Nanobody recognition of a DUF1795 domain-containing protein

The target is a DUF1795 domain-containing protein from a Planctomycetales bacterium.

Target sequence: MPAQYEKQELRFQYPDNWTLADEQWDEWPHVVSVQSPSGAFWTVHSYPPGSDPQALTQEVLQTLRQEYGDVDSDVVVEDLLGNQAVGYGMDFYCLDFVVSAQTLAVTIGNATLLFVYQAEMREFGDLLPVFRAMMFSVAQSLP

Starting nanobody, with each chain numbered sequentially: EVQLVESGGGLVQAGGSLRLSCVASGIPVMFAYIAWYRQPPGNERDWVATIHLFVTKYADSVKGRFTVSRDNAKNTLYLQMNSLEPEDTATYYCWDRFRRIWGQGTLVTVSS

This is the structural model for those sequences.
Amino acid sequence: MPAQYEKQELRFQYPDNWTLADEQWDEWPHVVSVQSPSGAFWTVHSYPPGSDPQALTQEVLQTLRQEYGDVDSDVVVEDLLGNQAVGYGMDFYCLDFVVSAQTLAVTIGNATLLFVYQAEMREFGDLLPVFRAMMFSVAQSLP
Amino acid sequence: EVQLVESGGGLVQAGGSLRLSCVASGIPVMFAYIAWYRQPPGNERDWVATIHLFVTKYADSVKGRFTVSRDNAKNTLYLQMNSLEPEDTATYYCWDRFRRIWGQGTLVTVSS
Repeated sequence: MPAQYEKQELRFQYPDNWTLADEQWDEWPHVVSVQSPSGAFWTVHSYPPGSDPQALTQEVLQTLRQEYGDVDSDVVVEDLLGNQAVGYGMDFYCLDFVVSAQTLAVTIGNATLLFVYQAEMREFGDLLPVFRAMMFSVAQSLP
Repeated sequence: EVQLVESGGGLVQAGGSLRLSCVASGIPVMFAYIAWYRQPPGNERDWVATIHLFVTKYADSVKGRFTVSRDNAKNTLYLQMNSLEPEDTATYYCWDRFRRIWGQGTLVTVSS
């Protein structure tokens, strides 16, 4: 059965066997993250009004390239209940395995959201529907 | 299982620098949610800095002087401490938020 998170502008459902952590909310961005038992990771960042979604996803890609060197990337688009989220799919090496990740950003109403999620490449395809369900859950809860 | 081991503490004069390490085992640090805390003598543990993916946050008292970073090849987080002050004297800990695990701590003493 899904667990529910709700704090200020962020409300979503997530698997009840995943572990949730949230950031301190006295600074931007407001960050909530969940981790699967296998170590897969999904996070949502909420930014102040007026933030540029494209700049946020570009910053994620640049940061990963700085930390991991060669990052294969391509453009990814998702429709979140009529709101177009745009960003990147990314593949890179971490220790002995390949990580697949995606980052997407979108403005819905007055919320600018940045999503980042990842798993080991062999697991990513199986978890992608779960990652997407959590993103849709955030989008459903916004005006 | 998951363990965190801090090192790099020691005695340093005011104005000096130290780099602390937090070596993780049992989980890649990229996928960990780790923060640095410190406990001054006779006081509670205070938050110092957090690194999570590409987001870093710092306590006001250390902004501009301390920097967190990761070395994924060594599965290690670092806390680079510059312009140290006697008030930075504390035992420094790393903390895994998801697993609620502390390291054993490393003592930093800043002399005037």

All structures and binding outcomes here are computed predictions, with no measured affinities behind them.

1. The first candidate changes binder phenylalanine 54 to isoleucine in CDR2, where the ring rests against the target's Val60, Thr63 and Leu114. Predicted affinity rises sharply, and this becomes the current lead. Ile54 lies along a target helix at Glu59, Val60 and Thr63, while binder His52 gains a hydrogen bond to target Thr43. A smaller, branched side chain probably lets the loop settle better.

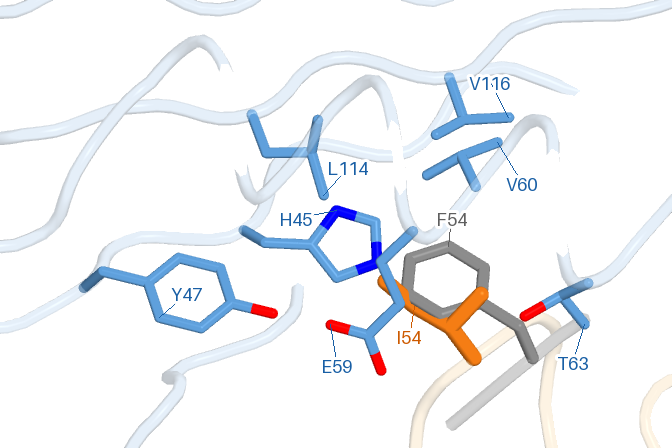
Phenylalanine 54 to isoleucine near target Glu59, Val60 and Thr63, with the old side chain gray, the new one orange and target residues blue. Dashes in these pictures mark polar contacts in a single prediction; some don't hold up in repeat predictions, and the text doesn't count them.

2. Two CDR1 swaps come together: phenylalanine 31 to tyrosine and tyrosine 33 to isoleucine. The old residues touch target Val99 and Ala21, respectively. Predicted binding is reduced, and neither swap is kept. Tyr31 meets target Phe41 and Gln118, but Ile33 only grazes Ala21, Glu23 and Ser33. Isoleucine may lack the necessary reach, though either swap could be responsible.

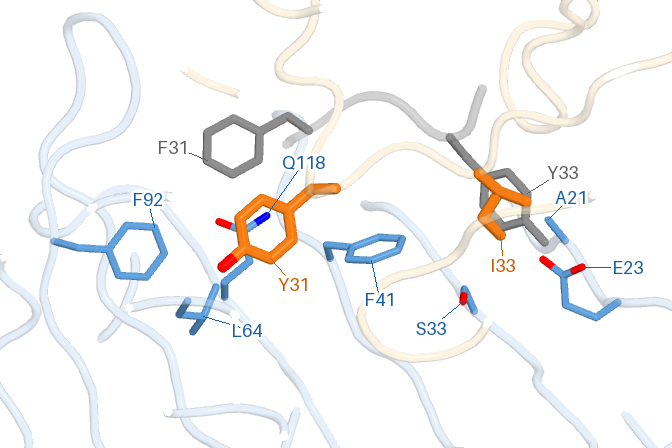
Phenylalanine 31 to tyrosine and tyrosine 33 to isoleucine, with target Ala21, Phe41 and Gln118.

3. Lysine 57 to leucine replaces a CDR2 residue that touches target Trp25 and hydrogen-bonds to the backbone of Glu27, Trp28 and Pro29. The candidate is predicted to bind more weakly and is dropped. Leucine keeps the Trp25 contact without the hydrogen bonds, suggesting that lysine's amino group helps hold this target loop.

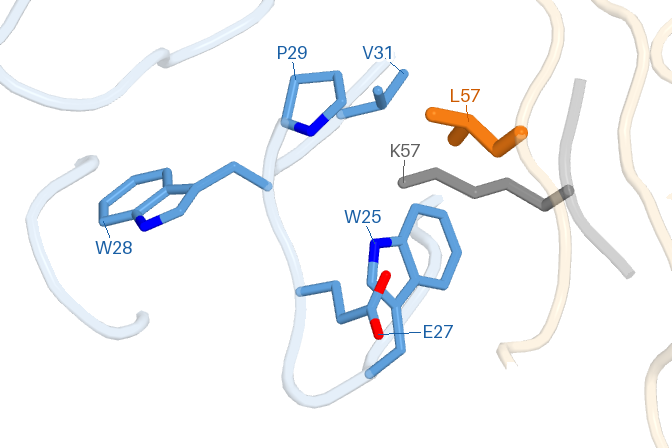
Lysine 57 to leucine, beside target Trp25, Glu27, Trp28 and Pro29.

4. Leucine 53 to phenylalanine in CDR2 accompanies phenylalanine 98 to leucine in CDR3. Leu53 contacts target Thr43 and Val116, while Phe98 covers the target's strand residues Thr19, Ala21, Ser33, Val34 and Gln35. Predicted affinity falls steeply, so the current lead stands. Phe53 exchanges Thr43 for target Val60, and Leu98 loses Ser33 and Val34. Crowding at one site and poorer coverage at the other may both contribute.

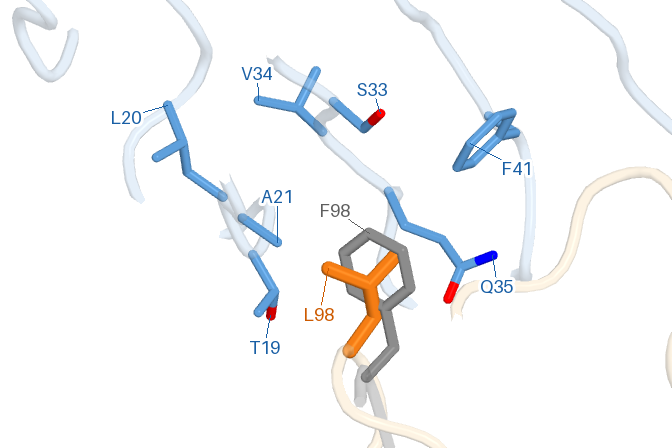
Phenylalanine 98 to leucine, with target Thr19, Ala21, Ser33 and Gln35.

5. Phenylalanine 31 to isoleucine removes the CDR1 ring next to target Val99. Predicted binding is reduced, and phenylalanine stays. Ile31 touches target Phe41 and Gln118, while binder Asn72 loses its hydrogen bond to target Tyr68. The branched side chain may seat this region less well than a flat ring does.

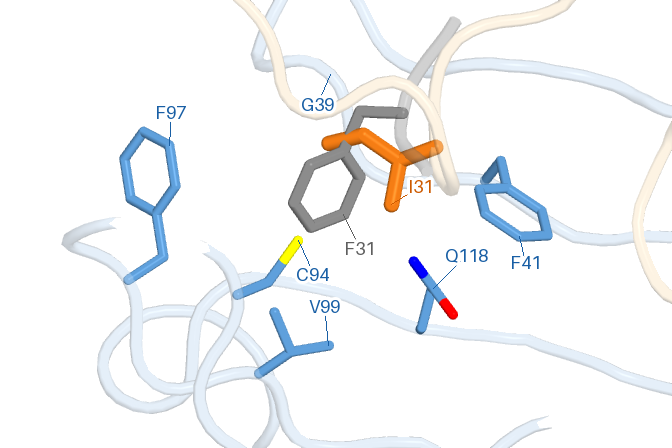
Phenylalanine 31 to isoleucine, among target Phe41, Val99 and Gln118.

6. This candidate combines alanine 32 to glycine with tyrosine 33 to tryptophan in CDR1. Ala32 has no stable partner, and Tyr33 touches target Ala21. Predicted affinity rises, and both swaps enter the current lead. Trp33 spreads across target Ala21, Asp22, Glu23, Trp25, Val31 and Ser33, whereas Gly32 just brushes Phe41. The broad indole plausibly fills open space, although glycine may also help by letting the backbone adjust.

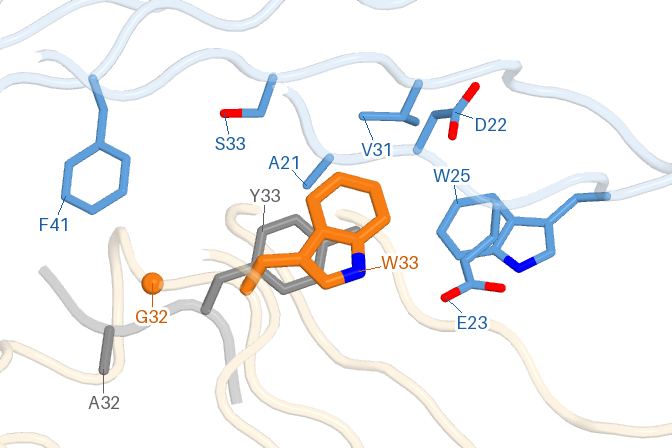
Tyrosine 33 to tryptophan and alanine 32 to glycine, with target Ala21, Glu23, Val31 and Phe41.

7. Lysine 57 to tyrosine is paired with phenylalanine 98 to aspartate. Lys57 holds the target loop around Glu27, and Phe98 covers its strand patch, including target Phe41. The pair is predicted to bind far more weakly and is set aside. Tyr57 hydrogen-bonds to the target's Pro29 backbone. Asp98 bonds to target Ser33 and still touches Phe41, but leaves the rest of the patch. Putting a charge where a ring lay is probably costly, though the swaps are not separated.

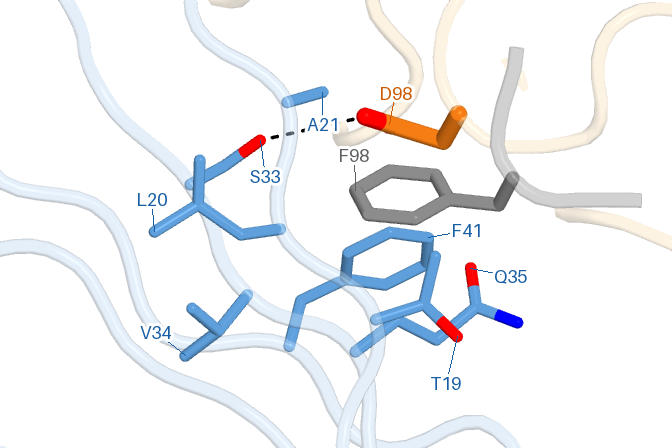
Phenylalanine 98 to aspartate, near target Ala21, Ser33 and Phe41.

8. Tryptophan 33 to arginine replaces the indole spanning target Ala21 to Glu23, Trp25, Val31 and Ser33. Predicted affinity falls, and tryptophan is retained. Arg33 forms a salt bridge with target Glu23 and a hydrogen bond to Ser33, but covers less surface. These polar links apparently do not repay the lost packing.

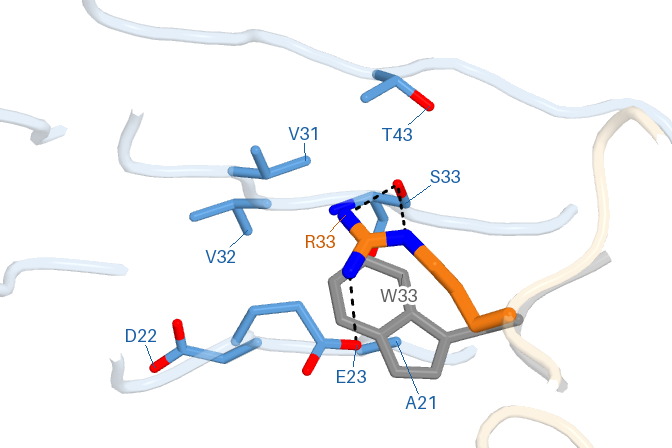
Tryptophan 33 to arginine, facing target Ala21, Glu23 and Ser33.

9. Phenylalanine 98 to methionine alters only the CDR3 ring lying across the target's strands. Predicted binding is reduced, leaving the current lead in place. Met98 keeps target Ala21 and Ser33 to Gln35 but misses Thr19 and Phe41. Hydrophobicity alone seems insufficient without the ring's width and rigidity.

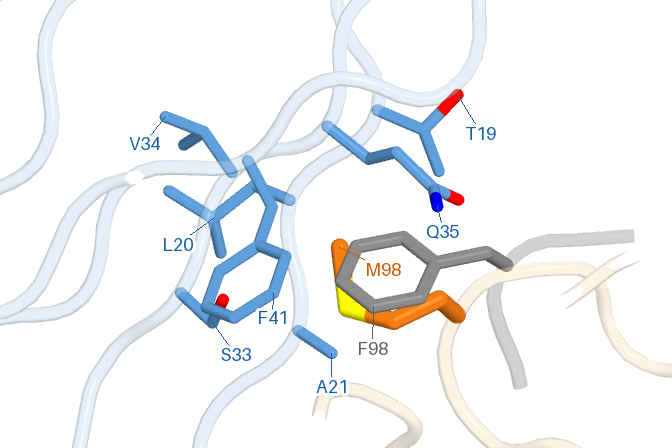
Phenylalanine 98 to methionine, with target Thr19, Gln35 and Phe41.

10. The swaps are isoleucine 27 to leucine in CDR1, and threonine 50 to isoleucine and lysine 57 to asparagine in CDR2. Ile27 touches target Phe41, Thr50 touches Trp25, and Lys57 engages Trp25, Glu27 and Trp28. The candidate is predicted to bind more weakly, and none of its swaps is kept. Each new residue makes only glancing contact. Asparagine is probably too short to replace lysine, but all three swaps may share the loss.

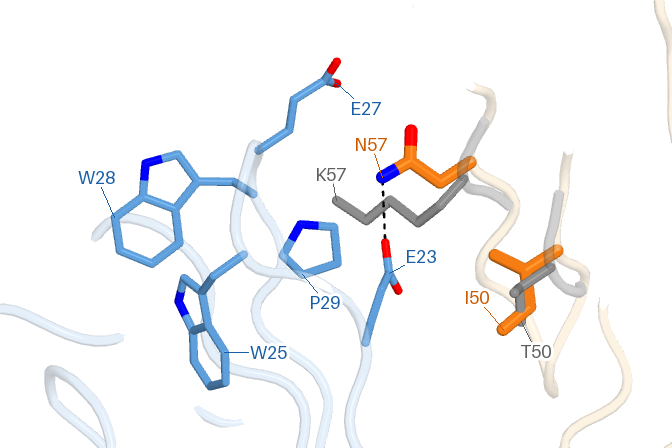
Lysine 57 to asparagine and threonine 50 to isoleucine, near target Glu23, Trp25 and Glu27.

11. Proline 28 to arginine in CDR1 joins phenylalanine 98 to tyrosine. Pro28 sits against target Cys94, and Phe98 on the strand patch. Predicted affinity falls greatly, and both are discarded. Arg28 still touches Cys94, while Tyr98 gains a hydrogen bond to target Ser33 and loses Thr19. These modest contact changes do not explain so large a drop.

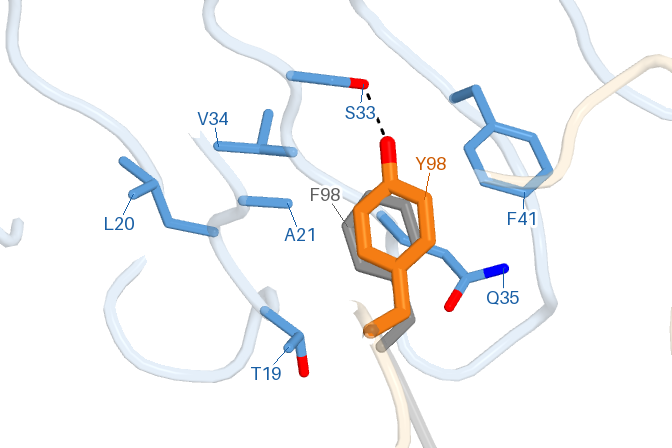
Phenylalanine 98 to tyrosine, beside target Thr19, Ser33 and Phe41.

12. Leucine 53 to lysine changes the CDR2 side chain resting on target Thr43 and Val116. Predicted binding is much reduced, so leucine remains. Lys53 retains only Val116 and finds no salt bridge. The likely penalty is an unpaired charge held against an uncharged stretch of sheet.

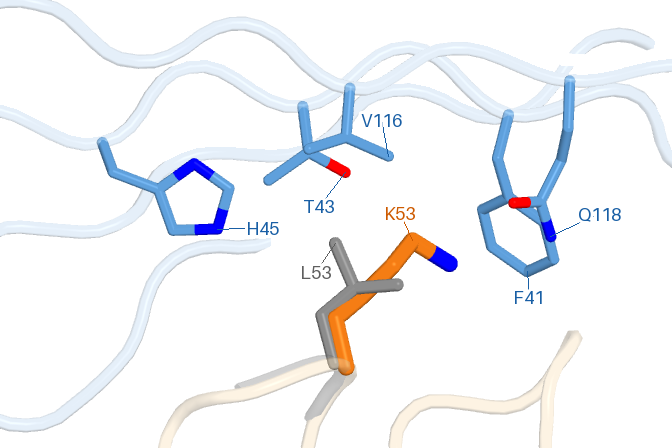
Leucine 53 to lysine, with target Thr43, His45 and Val116.

13. Proline 28 to arginine returns, now with histidine 52 to asparagine in CDR2. Pro28 contacts target Cys94, and His52 hydrogen-bonds to target Thr43. This candidate is predicted to bind far more weakly and is not kept. Arg28 meets target Phe97, Asn52 scarcely reaches target Val31, and binder Leu53 loses Thr43 and Val116. CDR2 may be unseated, although Arg28, shared with candidate 11, could also be harmful.

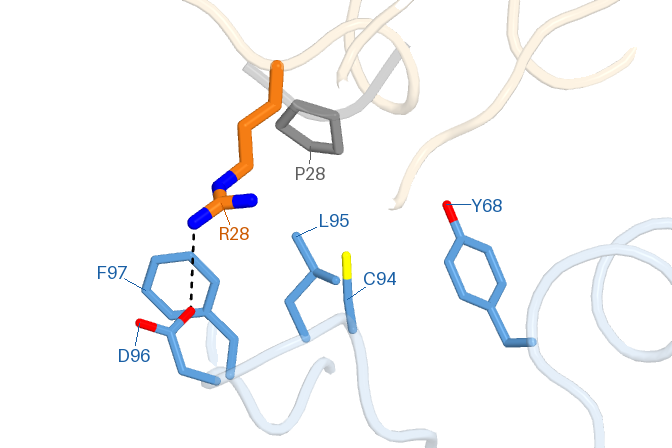
Proline 28 to arginine, near target Cys94, Leu95 and Phe97.

14. Phenylalanine 31 to tyrosine is tried alone. In the current lead, this ring touches target Phe41, Phe92 and Gln118. Predicted affinity falls, and the swap is dropped. Tyr31 keeps Phe41 and Gln118 but loses Phe92, suggesting that a hydroxyl fits poorly in this largely aromatic site.

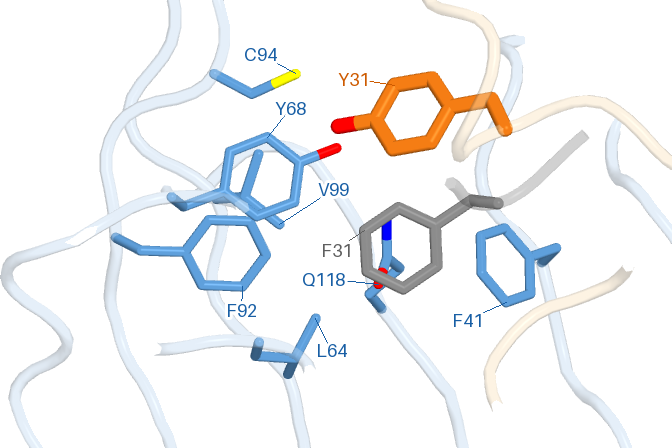
Phenylalanine 31 to tyrosine, among target Phe41, Phe92 and Gln118.

15. Tryptophan 33 to aspartate, lysine 57 to tryptophan and phenylalanine 98 to asparagine arrive together. The old rings cover the target around Ala21 and Ser33, and the lysine holds its Glu27 loop. Predicted binding is greatly reduced, and the current lead holds. Asp33 hardly engages, Trp57 touches target Glu27, Pro29 and Val31 without backbone hydrogen bonds, and Asn98 keeps only Thr19 and Gln35. Lost aromatic coverage and lost loop bonds probably add up.

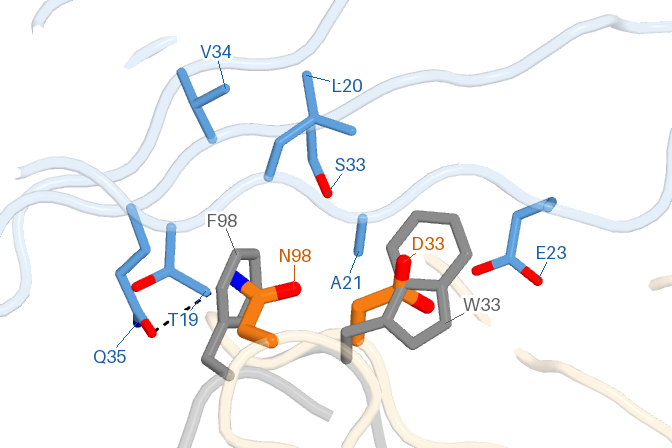
Phenylalanine 98 to asparagine and tryptophan 33 to aspartate, with target Thr19, Ala21, Ser33 and Gln35.

16. Proline 28 to asparagine and methionine 30 to phenylalanine in CDR1 accompany arginine 97 to alanine in CDR3. Pro28 touches target Cys94, Met30 touches Leu64 and Tyr68, and Arg97 forms a salt bridge with Asp22. Predicted affinity rises sharply, and all three swaps are kept. Asn28 hydrogen-bonds to target Tyr68, and Phe30 lies along the target helix at Thr63, Leu64, Glu67 and Tyr68. Ala97 makes little contact, while binder Tyr37 gains a hydrogen bond to target Glu23. A fuller grip on the helix may explain the gain, but no swap can be credited alone.

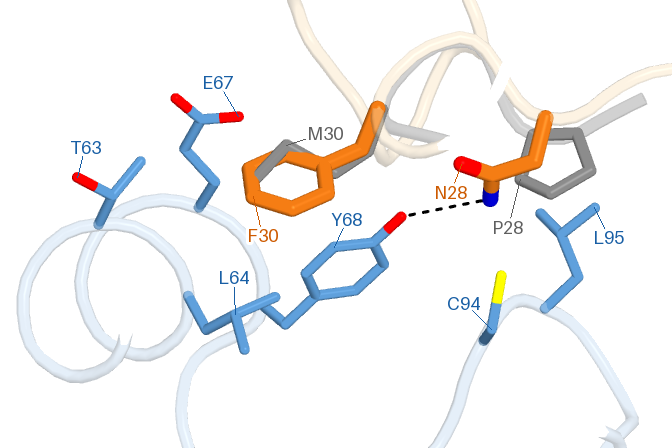
Methionine 30 to phenylalanine and proline 28 to asparagine, with target Leu64, Glu67, Tyr68 and Cys94.

Candidate 16 is the best design overall and is predicted to bind far more tightly than the starting nanobody, with a confidently modelled interface. It carries Asn28, Phe30, Gly32, Trp33, Ile54 and Ala97.

Final sequence: EVQLVESGGGLVQAGGSLRLSCVASGINVFFGWIAWYRQPPGNERDWVATIHLIVTKYADSVKGRFTVSRDNAKNTLYLQMNSLEPEDTATYYCWDAFRRIWGQGTLVTVSS

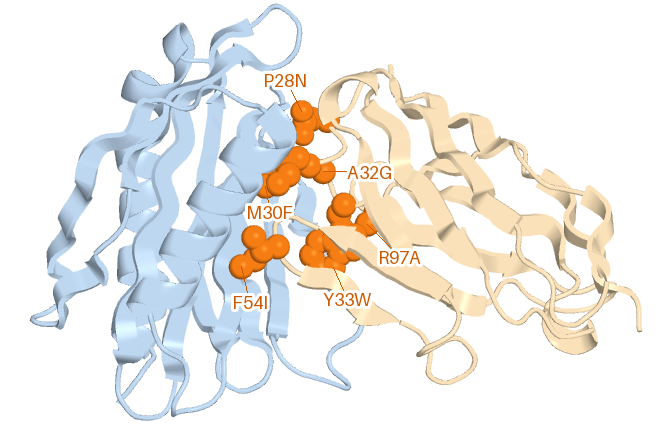
The final complex, with the target pale blue, the binder pale orange and side chains that differ from the start as orange spheres.

The predictions favor a binder that covers this target's strands with aromatic rings: phenylalanine at 31 against target Phe41 and Phe92, tryptophan at 33 over Ala21 to Glu23 and Val31, and phenylalanine at 98 across Thr19, Gln35 and Phe41. In CDR2, they favor leucine at 53 on the sheet, isoleucine over phenylalanine at 54 beside the helix, and lysine at 57 to bond with the backbone of the target's Glu27 loop. Binder Asn28 and Phe30 also appear to suit the helix, though their support, like that for Gly32, His52 and Ala97, comes only from combined swaps.

The predictions disfavor lysine at binder position 53, narrower or charged replacements for the rings at 33 and 98, tyrosine or isoleucine at 31, and loss of the amino group at 57. Arginine at 28 is suspect but was never tested alone. On these strands, a new hydrogen bond or salt bridge is not expected to make up for lost aromatic contact.